# Tuning a minibinder against a sigma-70 region 2 protein

The target is an RNA polymerase sigma-70 region 2 domain-containing protein from an unclassified Gemmatimonadota bacterium, and the binder is a 63-residue miniprotein.

Target sequence: MRTSEPCDTAGNPEVPDASLVARIATKRDRQALDLLYRRHGGALYDVALGIVPDPVEARRSVAWVFRQAWRTPALFGSTLVPVSAWLVELTRTDACARARNHRSNGNGQIRQAETSRDGVAQRRRAEP

Starting binder: SELLEKFEKLLKKIIKFAKTLKIYQLKSLIKLLIRELKKRGASEEEIRYFKRMFRKKKRKYRQ

Predicted complex (target, then binder):
């Protein structure tokens, strides 16, 4: 069952994300996690790539986020915050951390922080 | 209230989840939560209470 139906429920877009998270939390339903990934993974990758322009690190950020959904589904199961919003924000924060480590490992030039690399405009470059 | 209870439970989960994250990542998650709470009709008073709860827990987080 775990790997026998690569798309057994993928054609059911009406299943709410919150229901998938609840299945992970209550039943450890791996297929629910897979469906969340199939549904959101591409968009999350694009978000991560815009922050850490390294395909390997961007994929790792997405993988990290889904690992958190698997390990701590209760965080994602609140009705107060859409699951997709959690996924996006966690991806952004992880990608930012990876981008900072990449600068530290590489040369640190991207830190001159005058550029809004995360593209959220906001910014915080936050001058702490 | 029931909404405020849900907020407090979610804040506890965020703090517990984020203890391996940097503080700026935690703040980003809290901003998201406040934004969503406003969308769901949380009153200004409820938002202020939530922010006070976060400040208290943030002090312990940084310990």
């Amino acid at each position: 069952m775990r790997t026998s139906e690569p798309c057994d429920t993928a054609g059911n877009p009406e299943v709410p994300d919150a229901s998938l998270v609840a299945r992970i939390a209550t039943k450890r339903d791996r297929q629910a996690l897979d469906l969340l990934y199939r549904r959101h993974g591409g968009a999350l990758y694009d978000v991560a790539l815009g922050i850490v322009p390294d395909p390997v690190e961007a994929r790792r950020s997405v993988a990290w986020v889904f690992r958190q959904a698997w390990r701590t589904p209760a965080l994602f199961g609140s009705t107060l915050v859409p699951v997709s919003a959690w996924l996006v924000e966690l991806t952004r924060t992880d990608a930012c951390a990876r981008a900072r480590n990449h600068r530290s490992n590489g040369n640190g030039q991207i830190r001159q922080a005058e550029t809004s690399r995360d593209g959220v405009a906001q910014r915080r470059r936050a001058e702490p | 209230s029931e909404l405020l209870e849900k907020f407090e439970k979610l804040l506890k989960k965020i703090i517990k989840f984020a203890k391996t994250l940097k503080i700026y990542q935690l703040k980003s998650l809290i901003k998201l939560l406040i934004r969503e709470l406003k969308k769901r009709g949380a009153s200004e008073e409820e938002i202020r209470y939530f922010k006070r709860m976060f400040r208290k827990k943030k002090r312990k987080y940084r310990q």

The site includes the target's helical residues W64, Q68, A74, L75, A85, W86, E89, L90, T93, D94 and A97, plus loop residues T72 and G77 through P82. The binder meets it with two helices and the loop between them. Residue numbers of 64 and up always belong to the target, and lower ones to the binder.

Nothing here has been assayed: every structure and every effect on binding is a model's prediction. Each mutant is built on the current lead, the best design so far, and compared with it.

## F to N at position 17, S to A at position 28

In the binder's first helix, F17 lies against the target's W64, Q68, L75 and L90. In the second, S28 hydrogen-bonds to E89.

Together, the substitutions are predicted to make binding stronger, and this mutant becomes the lead. N17 touches T72, while A28 rests on T93. Nearby, Y24 moves from R100 to T93 and Q25 reaches W64, although Q25 and R40 each lose a hydrogen bond to the target backbone. Shedding a bulky ring may let the helices settle differently, but neither substitution can be credited alone.

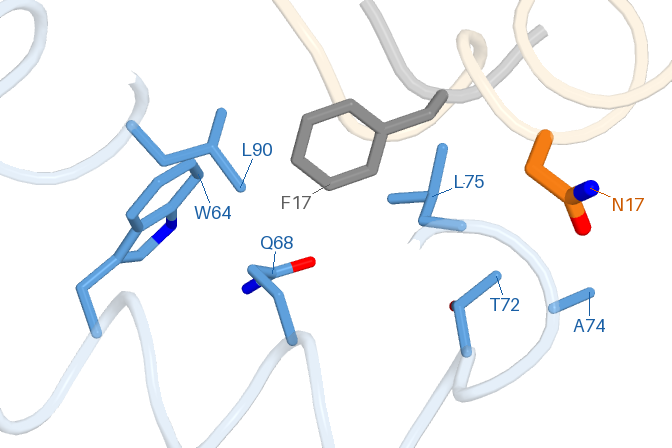
F to N at position 17 near W64, Q68, T72, L75 and L90, with the old side chain gray, the new one orange and target residues blue. Throughout, dashed lines are the polar contacts of just the one model drawn; some don't hold up in repeat predictions, and the text doesn't count them.

## L to S at position 33

L33, in the second helix, leans on the target's W86.

The binder bearing serine is predicted to engage the target far less tightly than the lead does, and no reliable pose emerges. A small hydroxyl side chain probably cannot replace leucine's nonpolar bulk, either against the tryptophan or between the binder's own helices.

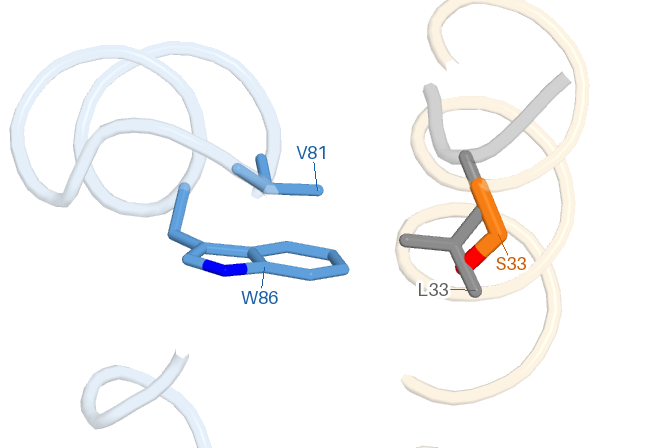
L to S at position 33, beside the target's V81 and W86.

## L to D at position 32

Next door, L32 nestles among the target's V81, A85, W86 and E89.

The computed verdict is much weaker binding, again without a trustworthy pose. Aspartate would bring a negative charge into a largely greasy pocket edged by another acid, E89, so poor burial and repulsion are both plausible.

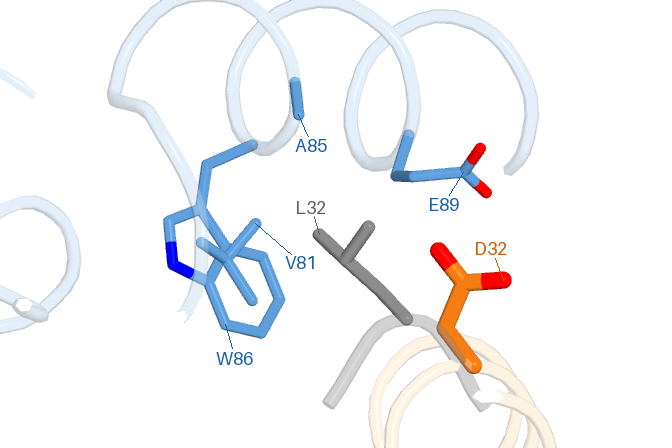
L to D at position 32, with the target's V81, A85, W86 and E89.

## L to Y at position 33, R to L at position 40

L33 contacts the target's W86. Farther along the helix, R40 lies against L80 and hydrogen-bonds to its backbone.

This pair makes predicted binding weaker. Y33 touches V81 instead of W86, and L40, which has no side-chain donor, only grazes L80. The binder's L10 and L32 also lose W86, and K6 loses L80. Tyrosine may be too large here, though the missing hydrogen bond could matter as much.

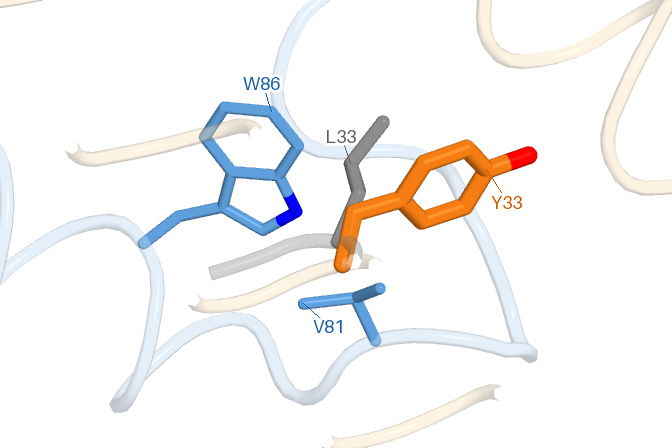
L to Y at position 33, near the target's V81 and W86.

## F to Y at position 7, R to F at position 40

F7 and R40 approach the target's L80 from different helices, with R40 also bonding to its backbone.

The double mutant is expected to hold the target less tightly than the lead. Neither new ring keeps a stable contact, and the binder's I14 slips off L75. Losing both holds on L80 is a likely cause, but their shares cannot be separated.

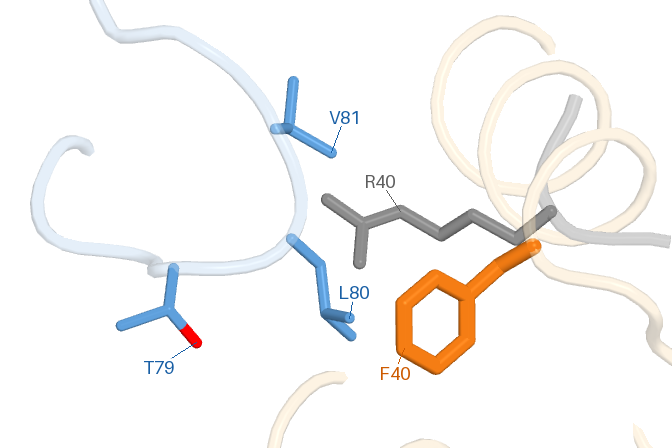
R to F at position 40, by the target's T79, L80 and V81.

## K to Q at position 6, E to D at position 36

K6, in the first helix, rests on the target's L80. E36, in the second, rests on V81.

Modelled binding weakens relative to the lead. Q6 hardly reaches L80, D36 keeps V81, and both L10 and L33 lose W86. Each new side chain is shorter and offers less carbon to this hydrophobic loop, which may loosen the fit.

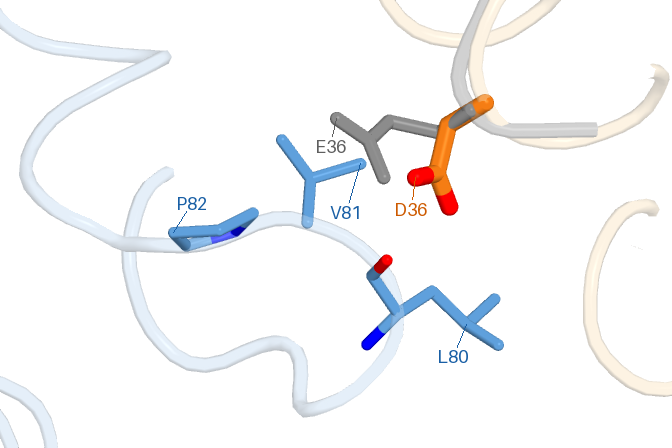
E to D at position 36, alongside the target's L80, V81 and P82.

## F to M at position 7, N to D at position 17

In the lead's first helix, F7 contacts the target's L80 and N17 contacts T72.

These substitutions are predicted to weaken binding. M7 just brushes L80, and D17 is only marginally in touch with T72 and A74. Methionine lacks the ring's broad face, and aspartate is costlier to strip of water than asparagine; either could be responsible.

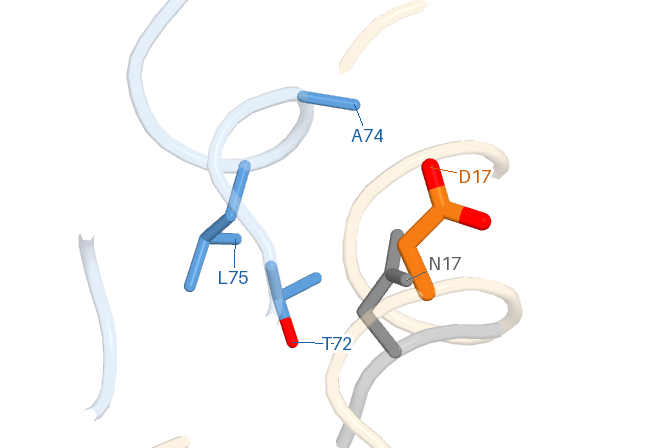
N to D at position 17, near the target's T72, A74 and L75.

## E to Y at position 36

The lead's E36 touches the target's V81.

With tyrosine here, the binder is predicted to engage more tightly, and it takes over as lead. Y36 covers both V81 and P82. Aromatic rings pack well against proline and valine, so tyrosine probably suits this patch better than an acid does.

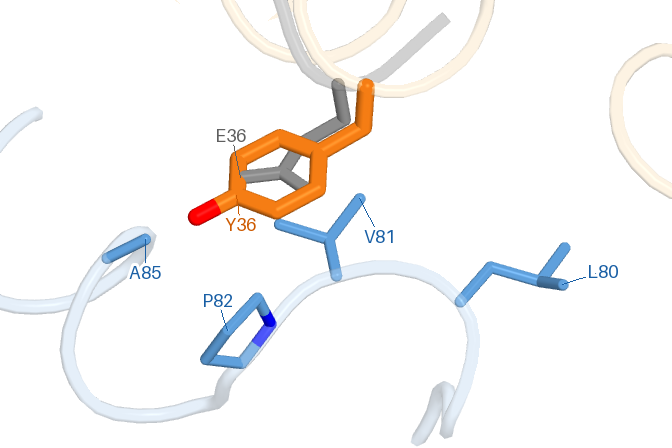
E to Y at position 36, with the target's L80, V81, P82 and A85.

## K to E at position 19

K19 sits in the binder's connecting loop and has no lasting contact with the target.

The prediction is essentially unchanged binding, so the lead stays. E19 also keeps clear of the target, which probably explains why reversing the charge matters so little.

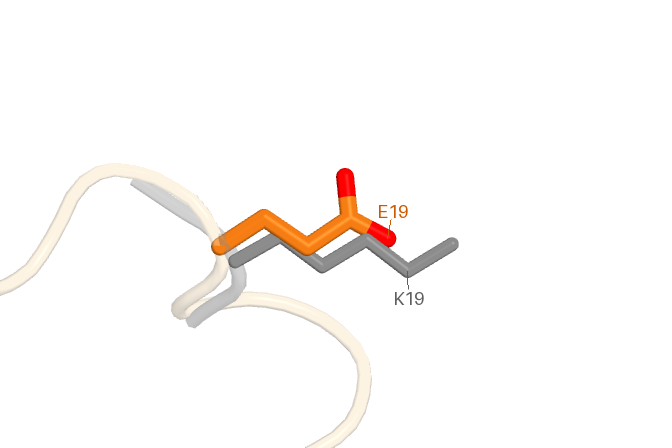
K to E at position 19, with no target residue close enough to draw.

## K to V at position 13

K13, in the first helix, lies against the target's A74.

Valine makes no real difference to predicted binding and is not kept. It still touches A74, suggesting that a little hydrocarbon is enough for this contact.

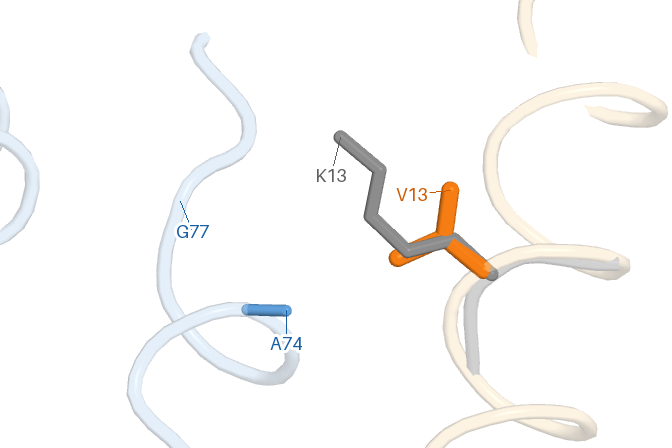
K to V at position 13, beside the target's A74 and G77.

## K to E at position 6

The binder's K6 contacts the target's L80.

The glutamate mutant is expected to bind about as tightly as the lead, which remains in place. E6 keeps L80, although R40 stops packing against it. The contact probably uses the side chain's carbon stem, leaving the sign of the charge unimportant.

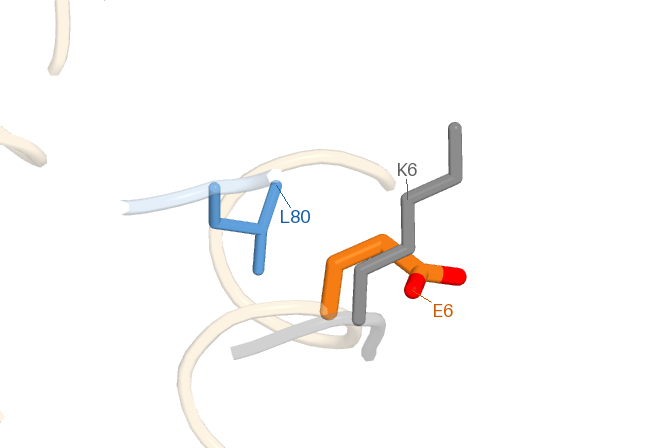
K to E at position 6, next to the target's L80.

## K to M at position 13

The lead still has K13 resting on the target's A74.

Computed binding is about level with the lead, and methionine is not adopted. M13 reaches L75 as well as A74, to no evident benefit. With lysine, valine and methionine performing alike, this looks like a tolerant edge position.

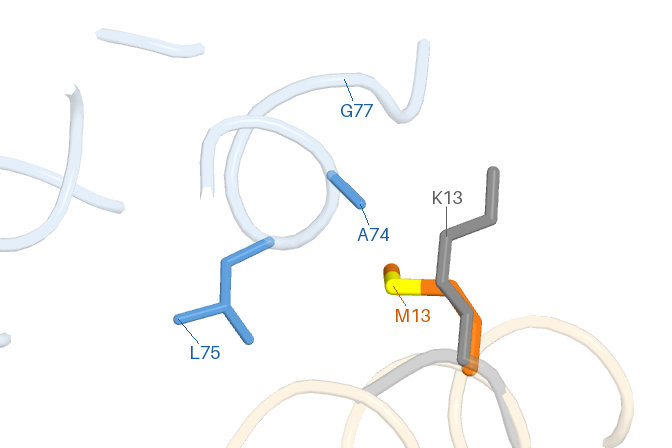
K to M at position 13, with the target's A74, L75 and G77.

## K to P at position 22, L to M at position 29

K22, in the binder's loop, makes no consistent target contact. L29, in the second helix, sits against W86, E89 and L90.

The pair strengthens predicted binding and gives a new lead. P22 stays off the target, while M29 trades E89 for L75, making its partners all hydrophobic. Q25 now packs against L90 and hydrogen-bonds to its backbone, and A28 gains contact with T93. Meanwhile, L10 and L33 lose W86, and I14 loses L75. Methionine's flexible reach may fit the hollow better, and proline may stiffen the loop, but neither is tested alone.

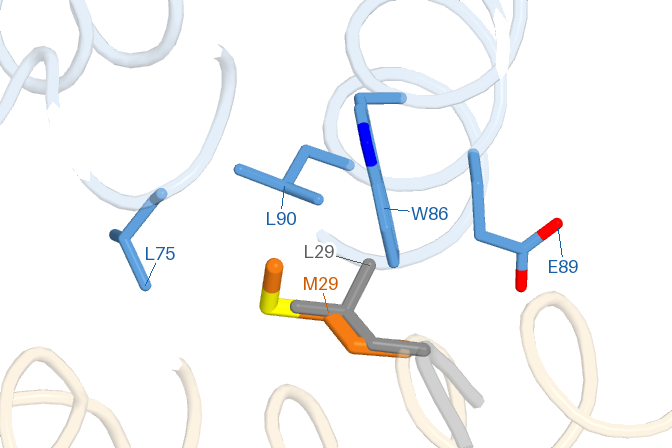
L to M at position 29, among the target's L75, W86, E89 and L90.

## L to Y at position 21

From the binder's loop, L21 contacts the target's W64 and Q68.

The binder carrying tyrosine is predicted to engage less tightly than the lead. Yet Y21 keeps both partners, adds L75 and hydrogen-bonds to T72. Elsewhere, K6 gains L80, L33 regains W86, and L10 swaps L80 for W86. These contacts do not explain the decline, though the larger ring may nudge the binder out of its preferred seat.

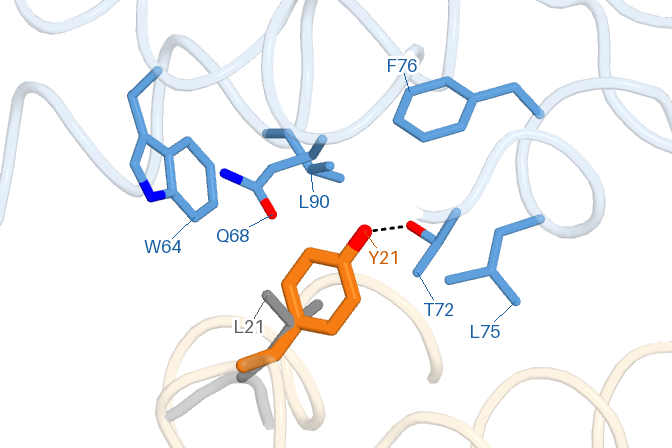
L to Y at position 21, near the target's W64, Q68, T72, L75 and L90.

## L to R at position 21

The starting point is again L21, against the target's W64 and Q68.

Modelled binding falls sharply. R21 hydrogen-bonds to Q68 but abandons W64, and Q25 loses both its packing and its hydrogen bond with L90. Gains by K6, I14 and L33 do not compensate. Taken with tyrosine, this suggests the spot prefers a compact, nonpolar side chain.

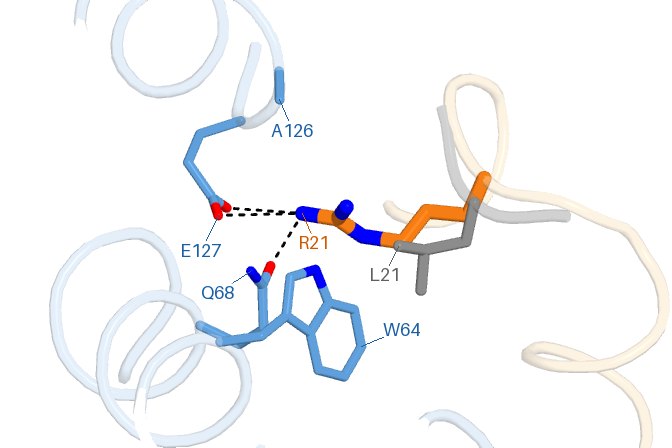
L to R at position 21, with the old binder laid onto the new pose and the target's W64, Q68, A126 and E127 drawn.

## M to V at position 29

The lead's M29 spans the target's L75, W86 and L90.

Valine is predicted to make binding weaker. V29 retains only W86, and N17 loses L75, although K6, I14 and L33 pick up contacts. Valine is probably too short to fill this hollow, and its branched shape is less comfortable in a helix.

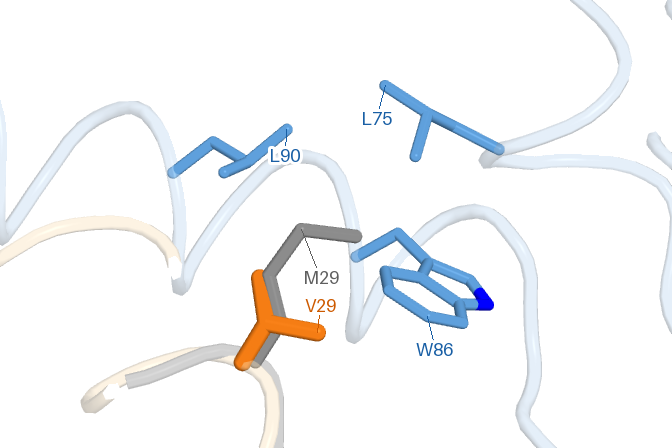
M to V at position 29, with the target's L75, W86 and L90.

## F to V at position 7, L to F at position 32

F7 rests on the target's L80, while L32 occupies the pocket formed by V81, A85, W86 and E89.

This mutant is expected to bind far less tightly than the lead. Both new residues keep the same partners, and L21 gains L75, but A28 loses E89, M29 loses L75 and Y36 loses A85. Those three losses flank position 32, hinting that phenylalanine props the helix away from the target. The smaller V7 may also contribute.

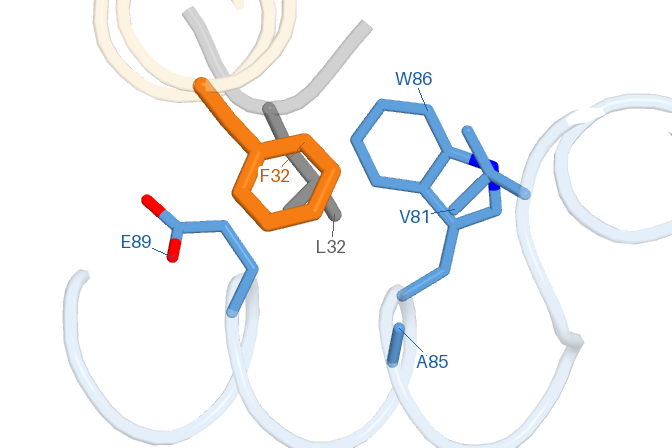
L to F at position 32, among the target's V81, A85, W86 and E89.

## The resulting design

The best design overall carries F to N at position 17, K to P at position 22, S to A at position 28, L to M at position 29 and E to Y at position 36. Its predicted binding is far better than the starting binder's, and its interface is modelled with confidence.

Final binder: SELLEKFEKLLKKIIKNAKTLPIYQLKAMIKLLIRYLKKRGASEEEIRYFKRMFRKKKRKYRQ

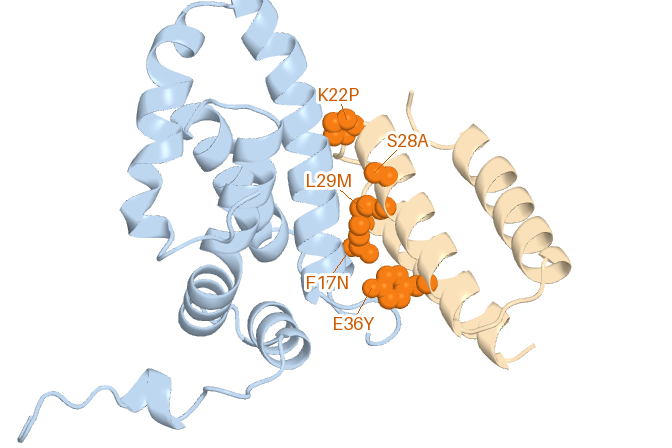
The whole final complex, with the target pale blue, the binder pale orange and side chains that differ from the start as orange spheres.

## What this target wants

The predictions favor well-sized hydrophobic side chains along the binder's second helix: leucine at 32 in the pocket beside W86, a long nonpolar residue such as methionine at 29 across L75, W86 and L90, and tyrosine at 36 over V81, P82 and A85. Leucine at 33 is worth keeping even though it no longer touches W86. Y24, Q25 and A28 extend the interface around T93, with Q25 bonding to the backbone of L90.

In the loop, the predictions favor leucine at 21 against W64 and Q68. Along the first helix, F7 and L10 cover L80, I14 meets W86, and a neutral N17 sits by T72 and L75. Support for F7, N17, P22, A28 and R40 comes only from paired substitutions. Positions 13 and 19 look permissive, and position 6 accepts lysine or glutamate.

The substitutions to avoid, by these predictions, are an acid at 32, serine at 33, arginine or tyrosine at 21 and valine at 29. Large rings at 32 or 33 are also suspect. Fit appears to matter more here than simply touching more of the target.